Researcher: The target is a bacterial PAS domain-containing protein.

Target sequence: MTARPAFFDRLQGWWDGRAVGGRPPHRDALSPVEIMPMLPHLLMLDLTGPAPRVLWAGTAVKEALGGNPGDRPLDRTPLGGPEAVGALAHMIAEARPVEARLGGRPALLCPLADDNGAVTAALAGLAQPDP

Starting minibinder: QVMIFKTFRGLLRELLRIHREDPGVSPAEAIEAALFGLAIRKPKFGKYDPEDLRLFREFKEELAR

Co-folded model of the target and the binder:
């Protein structure tokens, strides 16, 4: 059985350290240096439009998917579908990190806010699928 | 204390510094972090800032030396 990726705890810890009063951190508060060891396993989602878009994905994510999912709608990638839509809606409603599945892969979805405090982005960690 | 990058130039300078430290980061790791930094600066419906693209190109050249 595949264990929960250890980096999920690290990603959660980063989010917890940047949340102010339990509220999602501003998306401009991200420092690539702080999260550099995890970056290969991460992707960034833009939630400002009517459908989620993948803004960027790390090297390990690109390798796992057989291509670069970045700069396109989530539903045009192997990570899309009703499960992903539901998971993101849940994350938005909770306004804190949630564990879910994207394209059958375990994921940790971390919400990020804009200047108004609205959740407009997500930083997601992505693991390999279970056998 | 954690250093929060304030400009793209500042981020790239810090990545070059870290790349050269002992222990350092590989060029691939530095490029990945720089690409992430560039991506989060892209306007939703706009183009990348030409200055950011120029700086990123110079950064890659510096890493290749």
């Amino acid at each position: 059985m595949t264990a929960r990726p250890a980096f999920f705890d690290r990603l959660q810890g980063w989010w917890d350290g940047r949340a102010v009063g339990g509220r999602p951190p501003h998306r401009d508060a991200l420092s690539p240096v702080e999260i550099m060891p995890m970056l290969p396993h991460l992707l960034m989602l833009d939630l400002t439009g009517p459908a989620p878009r993948v803004l960027w994905a790390g090297t390990a994510v690109k390798e796992a998917l057989g291509g670069n999912p970045g700069d396109r709608p989530l539903d045009r990638t192997p990570l899309g579908g009703p499960e992903a839509v539901g998971a993101l809606a849940h994350m938005i409603a909770e306004a804190r990190p949630v564990e879910a599945r994207l394209g059958g892969r375990p994921a940790l979805l971390c919400p990020l806010a804009d200047d108004n405090g609205a959740v407009t982005a997500a930083l997601a960690g992505l693991a390999q699928p279970d056998p | 204390q954690v250093m929060i990058f304030k400009t793209f130039r500042g981020l790239l300078r810090e990545l070059l510094r870290i790349h050269r430290e002992d222990p350092g980061v590989s060029p691939a790791e530095a490029i990945e972090a720089a690409l992430f930094g560039l991506a989060i600066r892209k306007p939703k419906f706009g183009k990348y800032d030409p200055e950011d693209l120029r700086l990123f190109r110079e950064f890659k050249e510096e890493l290749a030396r």

Modeller: Every structure and binding outcome here comes from computation, not measurement.

Researcher: Does E32K give the binder better predicted affinity than the starting design?

Modeller: No, poorer predicted affinity. Glu32, in binder helix 2, rests against target Leu39, Pro40 and Trp56 and hydrogen-bonds to both the backbone and side chain of Thr59. The candidate has no reliable bound structure, but a lysine side chain cannot accept hydrogen bonds, which probably costs it that anchor.

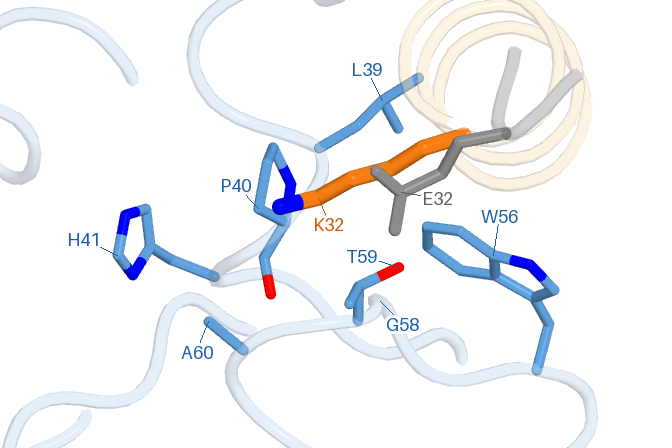
E32K overlaid on the earlier pose, with the old side chain gray, the new one orange and target residues, including Trp56 and Thr59, blue. Throughout, dashed lines are the polar contacts of just the one model drawn; the text goes by what most predictions agree on, which may be fewer bonds.

Researcher: In which direction do E14F and I40R together push predicted binding?

Modeller: Sharply downward. Binder Glu14, in helix 1, only grazes target Val33, while Ile40, in helix 2, brushes target Leu30 and Met44. The new arrangement is uncertain. Arginine may be unwelcome beside those nonpolar residues, but neither swap can be blamed alone.

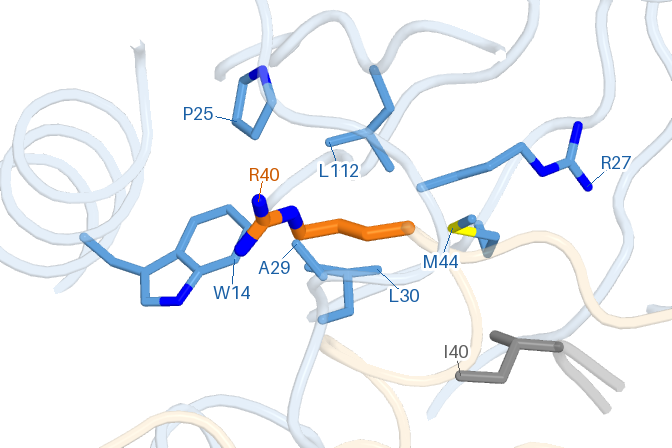
I40R overlaid on the earlier pose, near target Arg27, Leu30 and Met44.

Researcher: Is F36D predicted to be an improvement?

Modeller: No, a large step backward. Phe36, in binder helix 2, fills a hydrophobic patch formed by target Leu30, Pro32, Ile35, Leu39, Met44 and Trp56. Aspartate cannot be placed with confidence, but it would give up the ring's packing and bring a charge that is costly to bury.

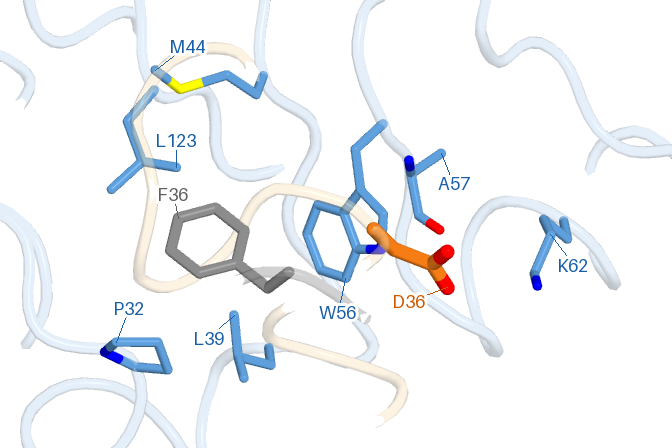
F36D overlaid on the earlier pose, near target Leu39, Met44 and Trp56.

Researcher: Do F5H and K42T give better predicted affinity?

Modeller: No, poorer. The binder's loop residue Phe5 lies against target Ser31 and Pro32, and its Lys42, in helix 2, forms a salt bridge with target Asp71. Histidine is more polar and threonine lacks the charge, so either could matter, though there is no dependable structure to consult.

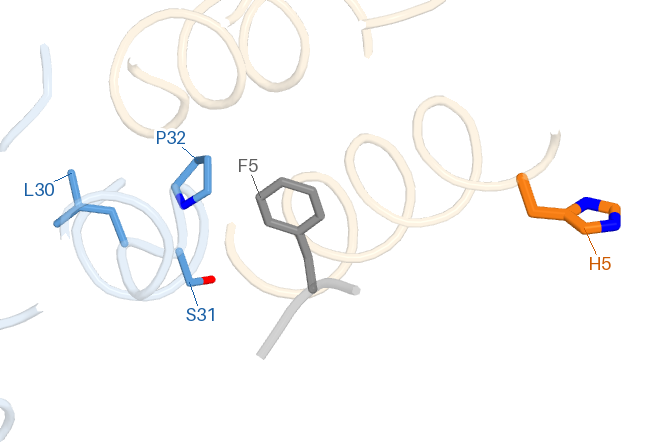
F5H overlaid on the earlier pose, beside target Leu30, Ser31 and Pro32.

Researcher: Which way does E32W move predicted binding?

Modeller: Far downward. Where the tryptophan sits is unresolved. It presumably cannot replace glutamate's hydrogen bonds to target Thr59, and its bulk may crowd the site.

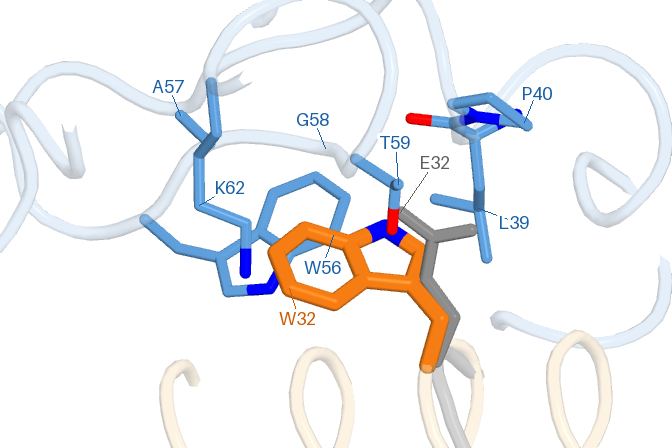
E32W overlaid on the earlier pose, near target Pro40, Trp56 and Thr59.

Researcher: Would F36E be expected to improve on the best design so far?

Modeller: No, it is a large predicted setback, with no trustworthy bound model. Glutamate reaches farther than aspartate, but likely poses the same problem: a charge where the target's hydrophobic patch held a ring.

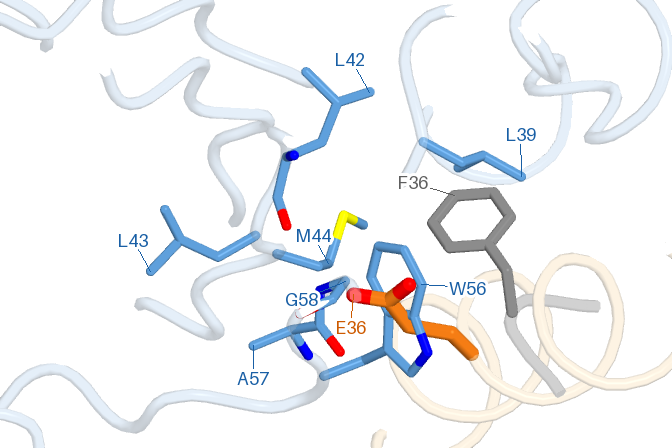
F36E overlaid on the earlier pose, near target Leu39, Met44 and Trp56.

Researcher: Does E32S give better modelled affinity?

Modeller: No, poorer. Serine can form hydrogen bonds, but is probably too short to reach target Thr59 as glutamate does. Its actual contacts remain uncertain.

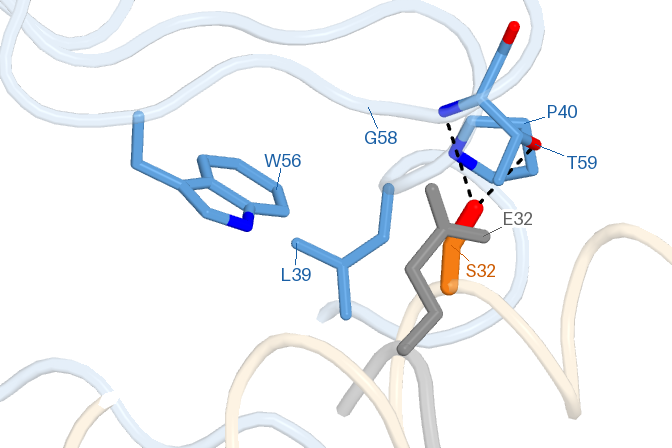
E32S with target Leu39, Pro40, Trp56 and Thr59.

Researcher: In which direction does E32M push computed binding?

Modeller: Steeply downward, and the binder's placement is unclear. Methionine roughly matches glutamate's length without its carboxylate, which suggests that reach and nonpolar packing cannot substitute for the bonds to target Thr59.

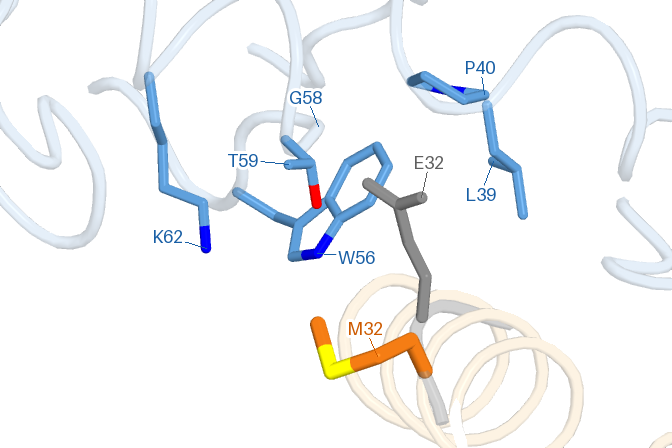
E32M overlaid on the earlier pose, near target Leu39, Trp56 and Thr59.

Researcher: Is F36W a predicted improvement?

Modeller: No, a step backward, though smaller than with either acid. No reliable structure shows why. Tryptophan may retain some of phenylalanine's hydrophobic character while fitting less well between target Pro32, Met44 and Trp56. The starting design remains the best design so far.

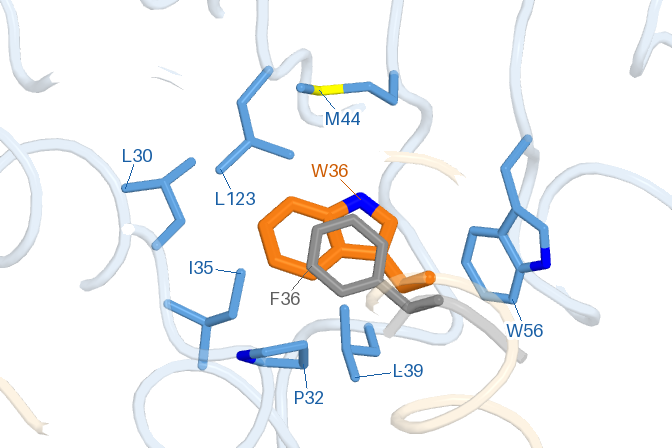
F36W among target Leu30, Pro32, Met44 and Trp56.

Researcher: Does L35D give better predicted affinity?

Modeller: Yes, far better. Leu35, in binder helix 2, makes only glancing contact with target Trp56, whereas aspartate hydrogen-bonds to it. Tryptophan is largely nonpolar, but its ring NH is a donor, and giving it a partner plausibly explains the gain. L35D is carried forward.

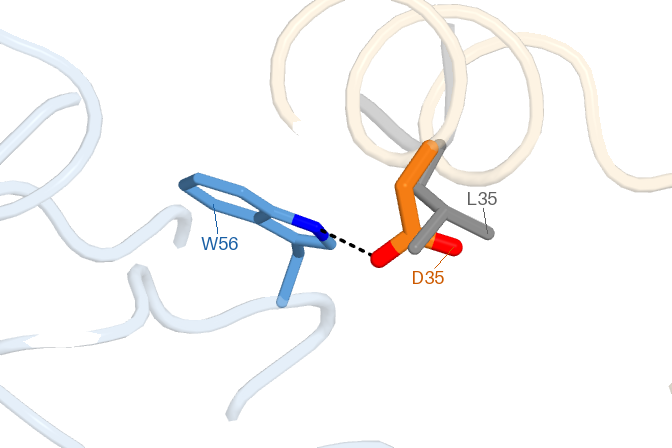
L35D beside target Trp56.

Researcher: Where does adding M3R take predicted binding?

Modeller: Nowhere; it stays about level. The backbone of binder loop residue Met3 hydrogen-bonds to target Ser31, while arginine makes no lasting contact. That bond appears dispensable, but the swap is not kept.

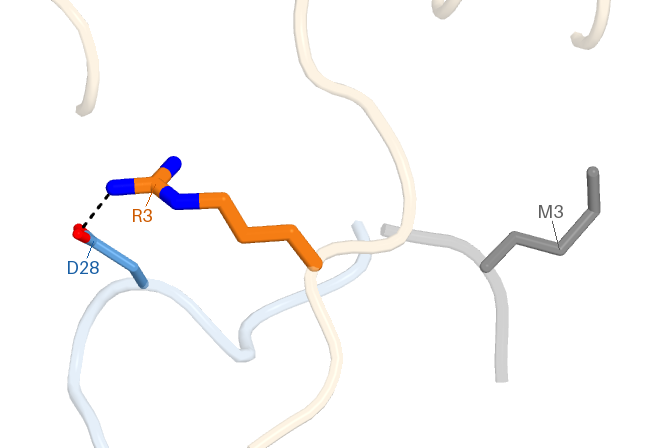
M3R near target Asp28, with the old binder overlaid on the new pose.

Researcher: Is the candidate with E29Q and E32D predicted to be an improvement?

Modeller: No, a large step backward. In binder helix 2, Glu29 skims target Met36, and glutamine also brushes Pro37 and Pro40. Binder Asp32 keeps the hydrogen bonds to target Thr59 and the packing against Pro40 and Trp56, losing Leu39 while settling against Gly58 and Thr59. These contacts do not readily explain so large a drop, and the two swaps cannot be separated.

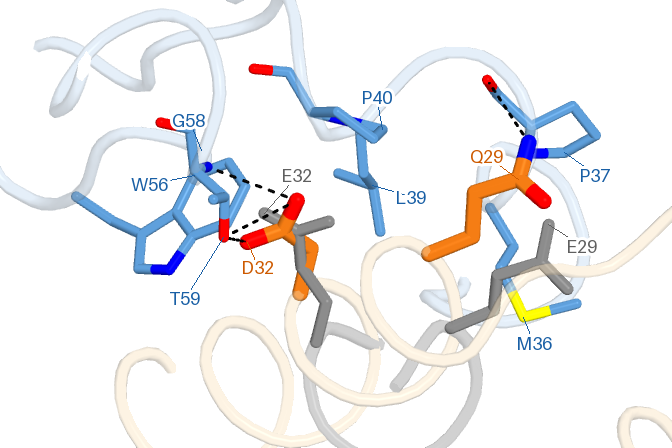
E32D and E29Q with target Met36, Pro40, Trp56 and Thr59.

Researcher: Does P43F give better computed affinity than the best design so far?

Modeller: Yes, better. Pro43, in binder helix 2, has no persistent contact, whereas phenylalanine reaches target Arg27, Met44, Asp46, Thr48, Leu55 and Ala121. The ring probably helps by covering unused nonpolar surface. Elsewhere, binder Phe5 trades target Val33 for Pro32, binder Ile40 gains target Leu30, and binder Lys44 gains target Asp28. P43F joins L35D.

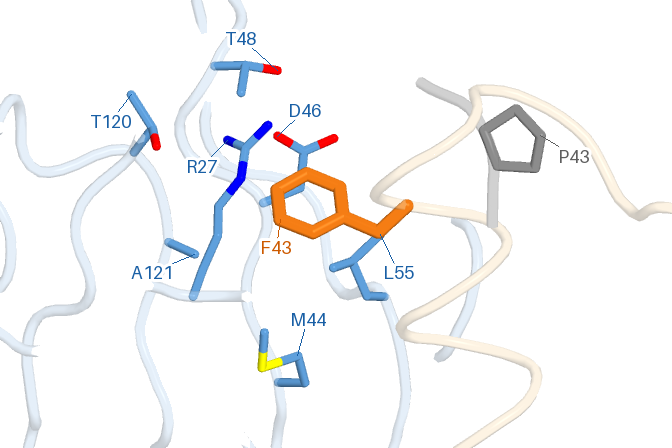
P43F near target Arg27, Met44, Leu55 and Ala121, with the old binder overlaid on the new pose.

Researcher: Which way does F36S push predicted binding?

Modeller: Downward. Binder Phe36 spans the hydrophobic patch, here including target Leu123, while serine touches only Trp56. Binder Glu32 also loses its packing against target Trp56, binder Asp35 loses its hydrogen bond, and binder Leu15 leaves target Val33. The ring seems to help seat its neighbours, and it stays.

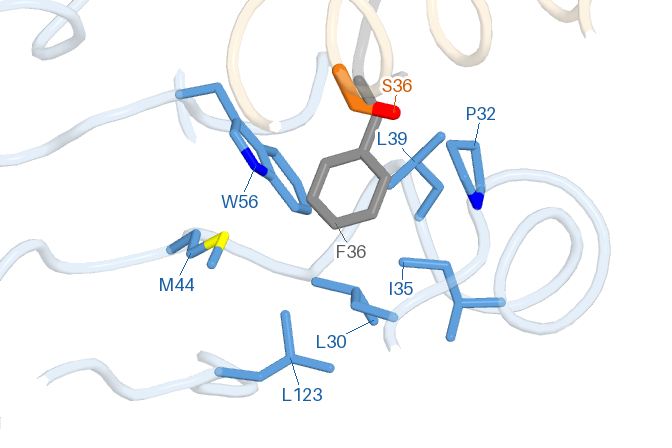
F36S among target Pro32, Met44, Trp56 and Leu123.

Researcher: Is D35S expected to be an improvement?

Modeller: No, roughly equal. Serine hydrogen-bonds to target Trp56 just as aspartate does, suggesting that the bond matters more than the negative charge. The binder keeps Asp35.

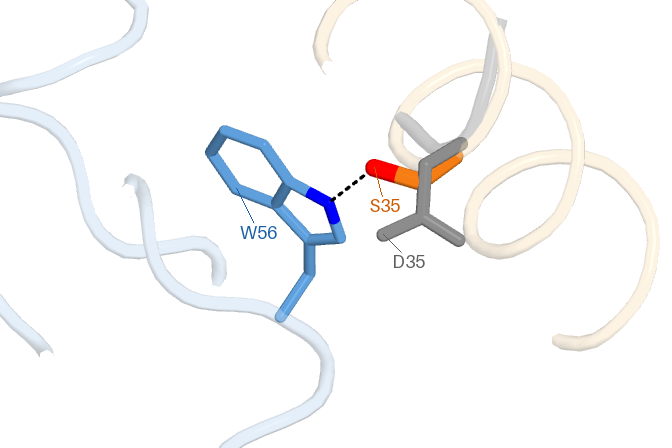
D35S beside target Trp56.

Researcher: Do Q1S and A30L give better predicted affinity?

Modeller: Yes, better. Neither original residue engages the target consistently. Ser1, in the binder's opening loop, now hydrogen-bonds to target His26 and Asp28, leans against His26, and bonds through its backbone to Asp115. Binder Leu30, in helix 2, reaches the nonpolar side chain of target Met36, although binder Leu15 loses target Val33. The polar bonds, the added packing or both could be responsible, and both swaps are kept.

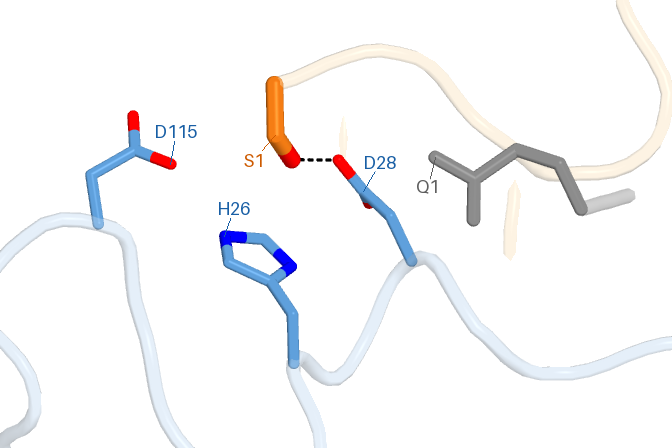
Q1S near target His26, Asp28 and Asp115, with the old binder overlaid on the new pose.

Researcher: In which direction does E14D move modelled binding?

Modeller: It essentially stays put. Binder Glu14 scarcely reaches target Val33, and the shorter aspartate has no stable contact, so there is probably little to lose. Glutamate remains.

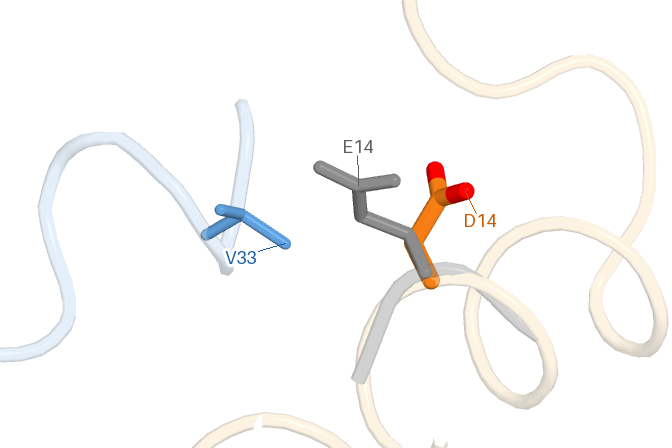
E14D near target Val33.

Researcher: Is I4T predicted to improve on the best design so far?

Modeller: No, roughly equal. Binder loop residue Ile4 shares a backbone-to-backbone hydrogen bond with target Asp28 and lies against Ala29 and Ser31. Threonine preserves all this, and also touches target Leu30 and hydrogen-bonds to its backbone. The new bond may merely replace one with water. The swap is not kept.

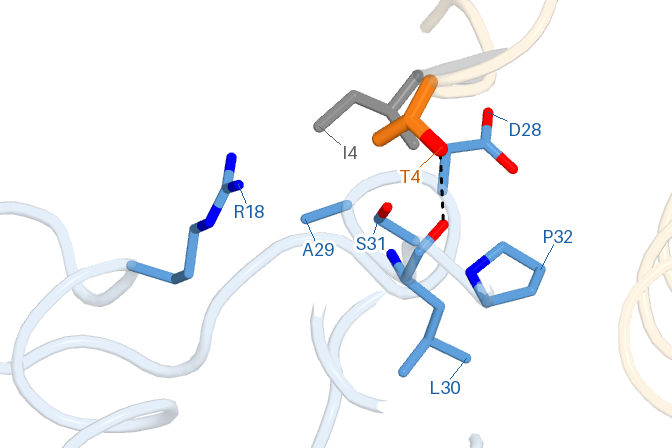
I4T with target Asp28, Ala29, Leu30 and Ser31.

Researcher: Which design is best overall?

Modeller: The one carrying Q1S, A30L, L35D and P43F. Its predicted binding is far better than the starting design's, and its interface is modelled with confidence.

Its sequence: SVMIFKTFRGLLRELLRIHREDPGVSPAELIEAADFGLAIRKFKFGKYDPEDLRLFREFKEELAR

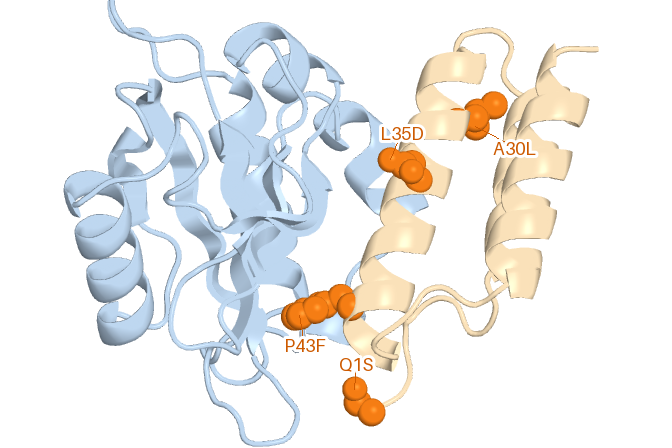
The whole final complex, with the target pale blue, the binder pale orange and the side chains that differ from the start as orange spheres.

Researcher: What does this target want from a binder?

Modeller: The predictions favor an interface built around binder helix 2. They prefer phenylalanine at position 36, in the hydrophobic patch around target Met44 and Trp56, and glutamate at 32, bonding to target Thr59. Position 35 does well with a small hydrogen-bond partner for target Trp56, either aspartate or serine. Phenylalanine at 43 extends the packing toward target Leu55 and Ala121. Serine at 1 and leucine at 30 are favored as a pair, adding polar bonds around target Asp28 and nonpolar contact with target Met36.

The swaps tried singly at binder positions 3, 4 and 14 make little difference. The predictions disfavor acids at 36 and large nonpolar residues at 32 most strongly, and also serine or tryptophan at 36 and lysine or serine at 32. They likewise count against E14F with I40R, F5H with K42T, and E29Q with E32D, without showing which member of each pair is responsible.